How does a small protein grip a surface lined with positive charge? The site on this PF08002 family protein from Streptococcus urinalis mixes arginines and lysines with a glycine-rich loop and a few greasy patches. Our 66-residue minibinder must make up for the water it strips from the charged groups while fitting everything in between.

The target: MTMTKDYLLLLRGVNVGGKHPVRMATLKDDLEKLNYSKVRSYINSGNIIFSSVVEKNKIEEQLKTYFNQHYPFSIPFILLEKNELESDFRSLPVWWQNQYYRKNVLFYLQDVTKAIKLGLIEQISNNGNEKIHFGKNALFWAVLNEEDYQKSFYHKTLLTLPIYKNVTVRNEKTYQKLISMLTIKKD

The starting binder: MKIYDDPSLSPAEKRRILKSKFKKWIKEEGVKPGDLDDEQKADFLKNKGFSVKMGTTLDKIVKELQ

The predicted pose of the binder on its target:
């Protein structure tokens, strides 16, 4: 017995600065040809939602093949089932509800191992002014004000490290929109 | 050509060039400045030859254009 499941696909580094062009309309059509249903996208940074009865591991293989065949550049991505996103959302600490100068969600890319996740966690220091929550599928990061942002490990160091390539970042506005589009509720 | 490596450019000139390139890019892509996340801003800086340390300057430009 197979059940239809909802998925979130996040692409890294597409449509930025004249590089890595991925037309969302073309991508939607191609995903429909792969028999994914209810394909929707939000803005051109590569936020795609769809439904399928195919298991997650098989979808991952299909997407890797599709991107390799259709684009002359690498497109790193993360594929999450709705329930994985829902689990992290419901586990968010109370402080995530506070107003901050900047909030980001750093999603681990699809092939990132547990060892690499632990290495990233170890490298992100918390010296009091950065708030970090380690979700199962993403890091939830916030900083209170611009001065703290300028001093932060995130701003000063993380963006230059090779391990930054193991995540794809969405701001809080995009994260909340995706949660809403997937009809995920705090409960 | 990397703009941050050009010793003939003042900080103000670098900011003006950054703003010009950014305005052109958002128009070409149909992107709203307020929809950009930090990864897109950092990648834009790298792809156009700016230091990612200019992220604060780009943040101010985004606010100006909203």
């Amino acid at each position: 017995m197979t059940m239809t499941k909802d998925y979130l696909l996040l692409l890294r580094g597409v449509n930025v600065g004249g590089k890595h062009p991925v037309r969302m309309a073309t991508l939607k059509d191609d995903l429909e040809k792969l028999n994914y249903s209810k394909v929707r996208s939000y803005i051109n940074s590569g936020n795609i939602i769809f439904s399928s009865v195919v298991e997650k591991n098989k979808i991952e293989e299909q997407l890797k093949t599709y991107f390799n065949q259709h684009y002359p550049f690498s497109i790193p991505f993360i594929l999450l089932e709705k329930n994985e996103l829902e689990s992290d959302f419901r586990s968010l600490p109370v402080w995530w509800q506070n107003q901050y100068y900047r909030k980001n969600v750093l999603f681990y890319l699809q092939d990132v191992t547990k060892a690499i996740k632990l290495g990233l966690i170890e490298q992100i220091s918390n010296n009091g002014n950065e708030k970090i929550h380690f979700g199962k599928n993403a890091l939830f990061w916030a900083v209170l004000n611009e001065e703290d942002y300028q001093k932060s490990f995130y701003h000063k160091t993380l963006l230059t490290l090779p391990i930054y390539k193991n995540v794809t970042v969405r701001n809080e506005k995009t994260y909340q929109k995706l949660i809403s589009m997937l009809t995920i509720k705090k409960d | 050509m990397k703009i941050y490596d050009d010793p003939s450019l003042s900080p103000a000139e670098k900011r003006r060039i950054l703003k010009s390139k950014f305005k052109k890019w958002i128009k070409e892509e149909g992107v709203k400045p307020g929809d950009l996340d930090d990864e897109q801003k950092a990648d834009f800086l790298k792809n156009k030859g700016f230091s990612v340390k200019m992220g604060t300057t780009l943040d101010k430009i985004v606010k100006e254009l909203q």

All structures and outcomes here are computed predictions, not measurements. Each mutant is built from the best design so far, the incumbent, and compared with it. Replaced residues always belong to the binder, and the partners they touch to the target.

## Facing the glycine-rich loop

How do Trp25Leu, Gln40Ser, Asp43Gly and Asn47Glu alter the interaction? Trp25 rests on the target's Val16 and Gly17, Gln40 on Ser45, and Asp43 on Val16. Asn47 hydrogen-bonds to the Val16 backbone and touches Lys19.

The predicted interaction is greatly diminished, with no reliable binding arrangement. Smaller side chains may leave the loop uncovered, and glycine could loosen the binder's second helix.

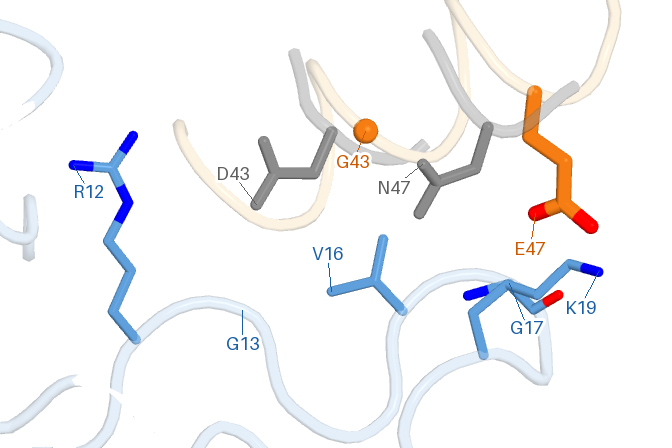
Asn47Glu and Asp43Gly near Arg12, Val16 and Lys19, with old side chains gray, new ones orange and target residues blue. These views use one predicted model apiece and draw its polar contacts as dashes; the text counts only contacts that most of the models share.

## Charges and rings

Is binding tighter, looser or the same with Glu39Lys, Gln40Phe, Asn47Phe and Lys60His? Glu39 forms a salt bridge with the target's Arg12 and hydrogen-bonds to Thr168 and the Val169 backbone. Gln40 touches Ser45, Asn47 holds the loop, and Lys60 grazes Glu146.

Much looser, by prediction, and no convincing complex emerges. A lysine facing Arg12 is the natural suspect, though it shares the blame with the other replacements.

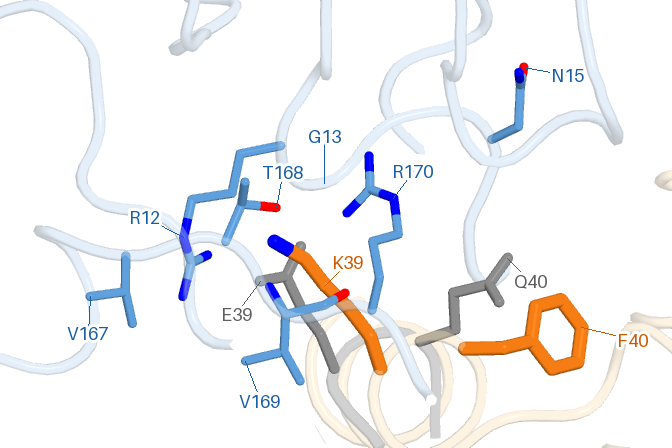
Glu39Lys and Gln40Phe, laid onto the incumbent's pose, near Arg12, Thr168 and Val169.

## Valine to isoleucine

Do Val31Ile and Val52Ile favor binding or disfavor it? These loop valines only brush the target's Asn44 and Thr160, respectively.

They favor predicted binding, and the mutant becomes the incumbent. Ile31 settles against Asn44, while Ile52 lightly touches Leu159 and Thr160. An extra carbon apiece probably fills slack at the edges.

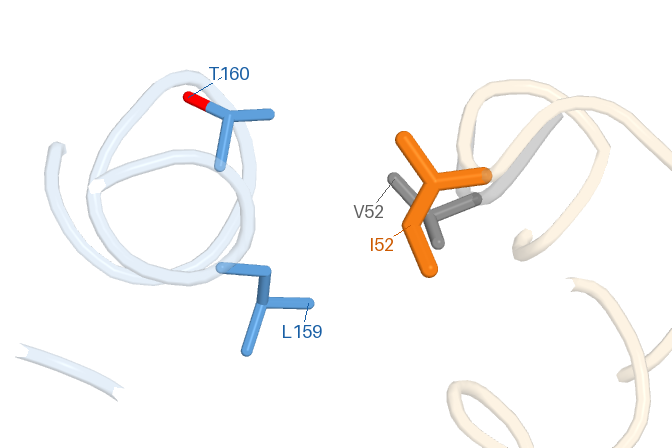
Val52Ile beside Leu159 and Thr160.

## A loop and the second helix

What follows from Ile31Met, Asp35Asn, Phe44Ile and Asn47Leu? Ile31 sits on the target's Asn44, Asp35 pairs with Lys173, Phe44 covers Gly17, and Asn47 bonds to the Val16 backbone.

Expected binding falls sharply, leaving no dependable pose. One possibility is that branched isoleucine cannot lie against glycine as a flat ring does.

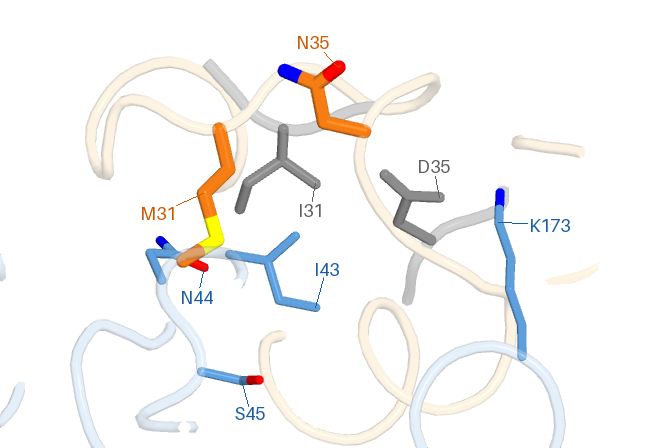
Asp35Asn and Ile31Met, laid onto the incumbent's pose, near Ile43, Asn44 and Lys173.

## Trading an acid and a ring

How do Asp37Tyr and Phe44Glu change the interaction? Asp37 lies against the target's Arg170 and Asn171, and Phe44 against Gly17.

The modelled interaction is far weaker, with no trustworthy placement. Tyrosine may crowd a polar spot, while glutamate would be a poor cover for Gly17.

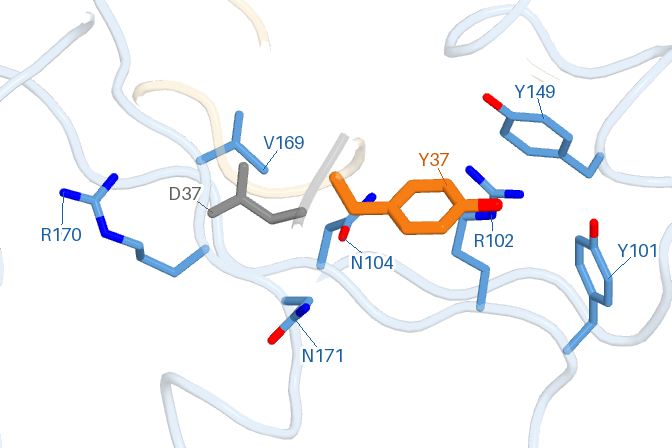
Asp37Tyr, laid onto the incumbent's pose, near Arg170 and Asn171.

## Across two helices

Do Trp25Arg, Glu29Lys, Asp38Glu and Glu39Tyr tighten or loosen binding? Trp25 covers the target's loop, Glu29 hydrogen-bonds to Asn44, Asp38 engages Arg102 and Asn104, and Glu39 pairs with Arg12.

They loosen predicted binding drastically, and no credible complex remains. Adding positive charge while removing acids probably suits this basic surface badly.

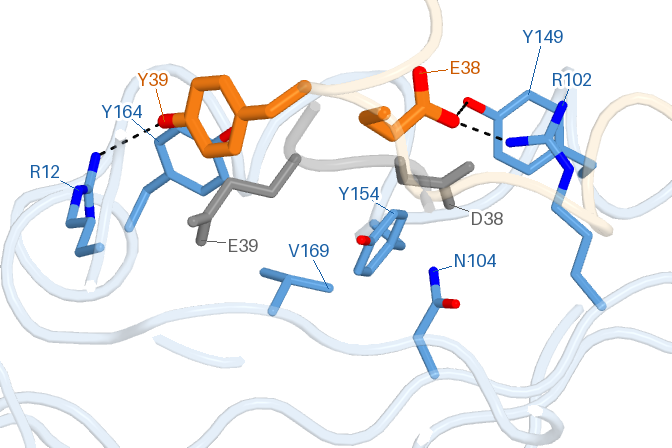
Glu39Tyr and Asp38Glu near Arg12, Arg102 and Asn104.

## A pair of leucines

Do Trp25Leu and Glu39Leu help or hinder? Trp25 lies on the target's Val16 and Gly17, and Glu39 links Arg12, Thr168 and Val169.

They hinder computed binding severely, leaving the pose uncertain. Leucine offers neither tryptophan's broad face nor glutamate's hydrogen bonding, and either loss could matter.

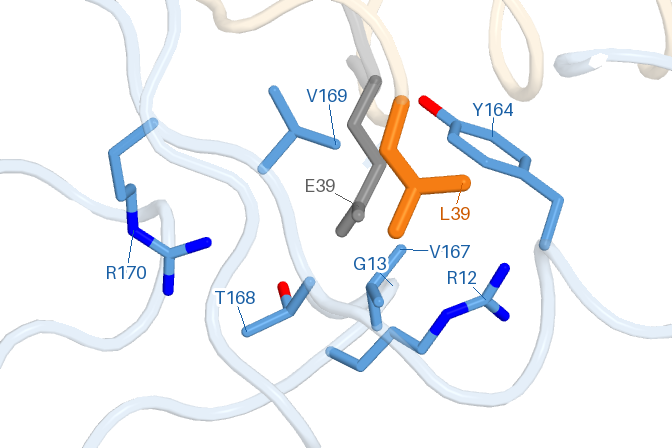
Glu39Leu near Arg12, Thr168 and Val169.

## Positions 39 and 56

What is the consequence of Glu39Ile and Thr56His? Glu39 has its polar network around the target's Arg12, and Thr56 hydrogen-bonds to Gln150.

Predicted binding is greatly reduced, with no settled arrangement. Trp25 stays this time, which strengthens the suspicion that the Glu39 carboxylate is important, although histidine may contribute.

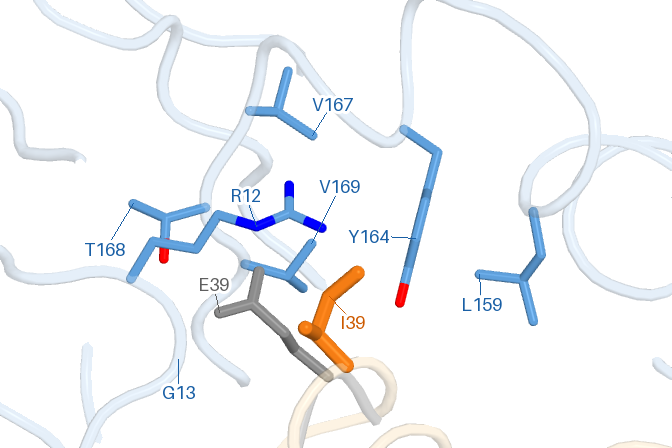
Glu39Ile near Arg12, Thr168 and Val169.

## Positions 29 and 44

How do Glu29Ile and Phe44Tyr affect the interaction? Glu29 hydrogen-bonds to the target's Asn44, and Phe44 rests on Gly17.

The predicted interaction is diminished. Ile29 bonds to Asn44 through its backbone, and Tyr44 still covers Gly17. With so little changed, the contacts don't explain the decline.

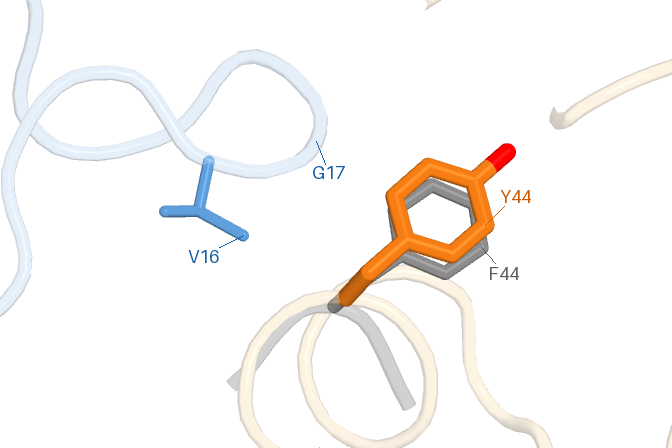
Phe44Tyr beside Val16 and Gly17.

## Resizing side chains

Is binding tighter or looser with Glu29Asp, Asp37Glu, Asn47Leu and Gly55Phe? Glu29 bonds to the target's Asn44, Asp37 touches Arg170 and Asn171, and Asn47 bonds to the Val16 backbone. Gly55 has no consistent partner.

Tighter, by prediction, and this mutant takes over as incumbent. The longer Glu37 hydrogen-bonds to Asn171 and Thr174, Phe55 lies against Arg102 and Tyr149, and Leu47 against Gly17 and Lys19. Asp29 makes only glancing contact. Elsewhere the binder's Asp43 gains a salt bridge to Arg12, while its Asp35 loses the one to Lys173.

Better reach and added packing plausibly outweigh the losses, but no replacement can claim the gain alone. Asn47Leu also appeared in an earlier, much weaker mutant, a reminder that a group's result says little about each member.

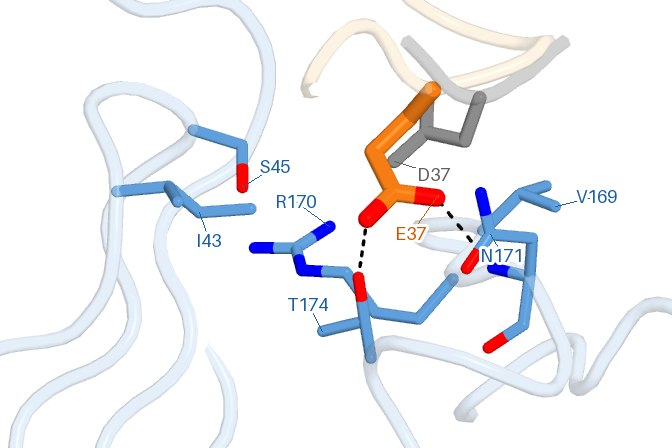
Asp37Glu near Arg170, Asn171 and Thr174.

## Arginine and tryptophan

Do Leu47Arg and Phe55Trp favor binding? Leu47 touches the target's Gly17 and Lys19, and Phe55 touches Arg102 and Tyr149.

They disfavor it in the prediction. Arg47 hydrogen-bonds to His20 and the loop backbone. Trp55 bonds to Tyr149 and shifts onto Leu158 and Leu159, leaving Arg102, and the binder's Thr56 lets go of Gln150. The new bonds may not repay the cost of dehydrating an arginine beside Lys19, or the lost ring contact with Arg102.

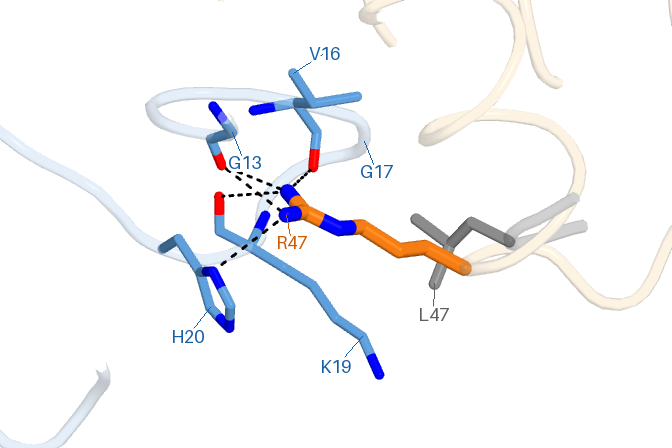
Leu47Arg among Gly13, Val16, Lys19 and His20.

## Within the second helix

What do Gln40Thr and Ala42Leu do to binding? Gln40 touches the target's Val16 and Ser45, while Ala42 skims Leu159 and Tyr164.

Predicted binding is essentially unaltered, so the incumbent stays. Leu42 reaches Leu159, but Thr40 keeps only Val16, and the binder's Asp43 loses its bridge to Arg12. Gains and losses may simply cancel.

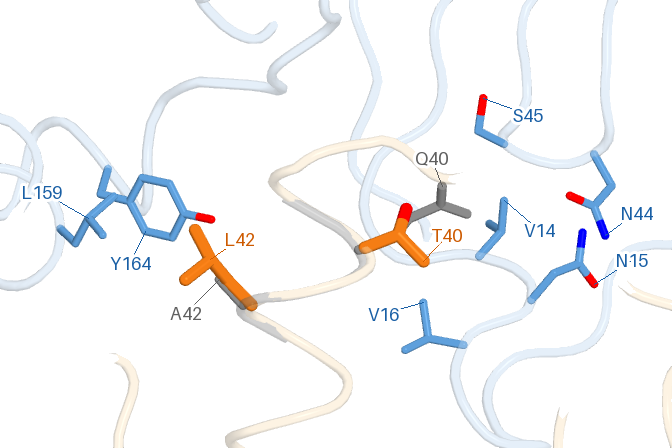
Gln40Thr and Ala42Leu near Val16, Ser45 and Leu159.

## Around the neighboring acids

How do Leu36Tyr, Asp38Asn, Glu39Asp and Ala42Leu alter the interaction? Leu36 grazes the target's Asn171, and Ala42 grazes Leu159 and Tyr164. Asp38 and Glu39 pair with Arg102 and Arg12.

The computed interaction is greatly diminished, with no believable pose. Leu42 was just tolerated, so suspicion falls elsewhere: Asn38 lacks the charge, Asp39 may lack the reach, and Tyr36 adds bulk.

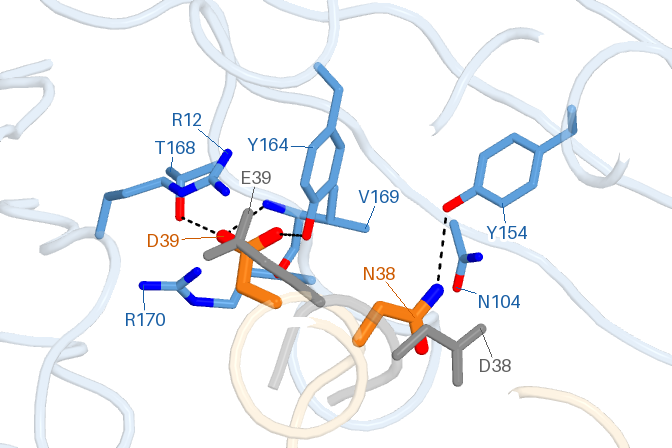
Glu39Asp and Asp38Asn near Arg12, Asn104 and Thr168.

## Aspartates and a phenylalanine

Do Asp29Ala, Asp43Leu, Phe55Thr and Asp59Ala tighten or loosen binding? Asp29 makes light contact, Asp43 pairs with the target's Arg12, Phe55 lies on Arg102 and Tyr149, and Asp59 pairs with Arg102.

Expected binding is far looser, and no reliable complex forms. Shedding negative charge and taking both ring and acid away from Arg102 probably costs too much.

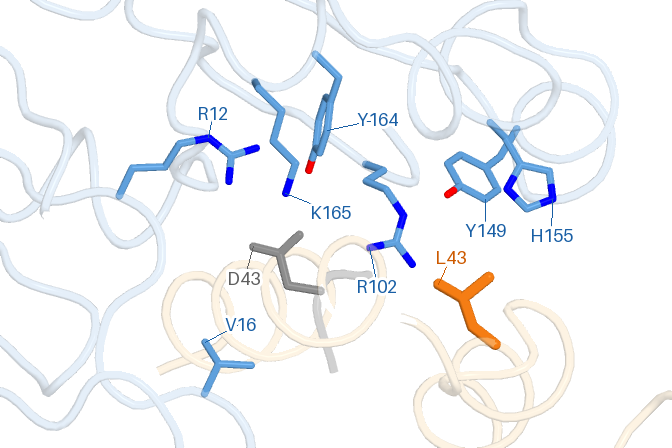
Asp43Leu, laid onto the incumbent's pose, near Arg12 and Val16.

## The first and third helices

Do Phe22Leu and Thr56Ile favor binding or disfavor it? Phe22 has no regular target contact. Thr56 touches the target's Tyr149 and hydrogen-bonds to Gln150.

They favor predicted binding, and the mutant becomes the incumbent. Ile56 gives up the hydrogen bond and nestles against Glu146 and Tyr149, while the binder's Asp38 now also packs against Asn104. Nonpolar packing may be worth more here than the polar bond, though Leu22, still away from the target, could help through the fold.

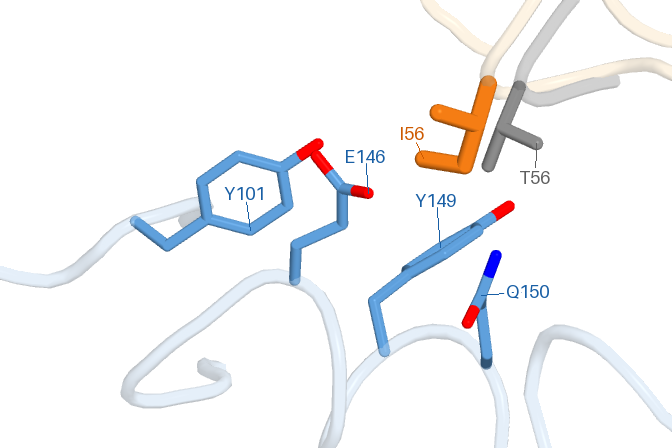
Thr56Ile near Glu146, Tyr149 and Gln150.

## What this target wants

The last incumbent is the best design overall, predicted to bind far better than the start and with a confidently modelled interface. It carries Phe22Leu, Glu29Asp, Val31Ile, Asp37Glu, Asn47Leu, Val52Ile, Gly55Phe and Thr56Ile.

Its sequence: MKIYDDPSLSPAEKRRILKSKLKKWIKEDGIKPGDLEDEQKADFLKLKGFSIKMFITLDKIVKELQ

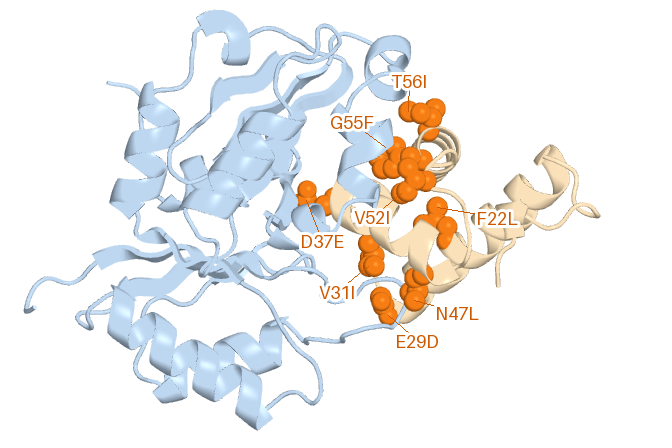
The final complex, with the target pale blue, the binder pale orange and side chains that differ from the start as orange spheres.

No replacement was tested alone, so the lessons rest on patterns. The predictions favor an acidic center on the binder: Glu39 and Asp43 facing the target's Arg12, Asp38 and Asp59 facing Arg102, and Glu37 reaching Asn171 and Thr174. Glu39 has the strongest case, since every mutant that changed it fared far worse, even the one with aspartate.

Around that center they favor nonpolar side chains that fit. The binder's Trp25, Phe44 and Leu47 cover the target's glycine-rich loop, Phe55 and Ile56 meet Tyr149, and isoleucines at 31 and 52 fill the edges by Asn44 and Leu159. They argue against stripping the central acids, adding positive charge, giving up the flat rings over Gly17, or assuming that more hydrogen bonds make a better binder.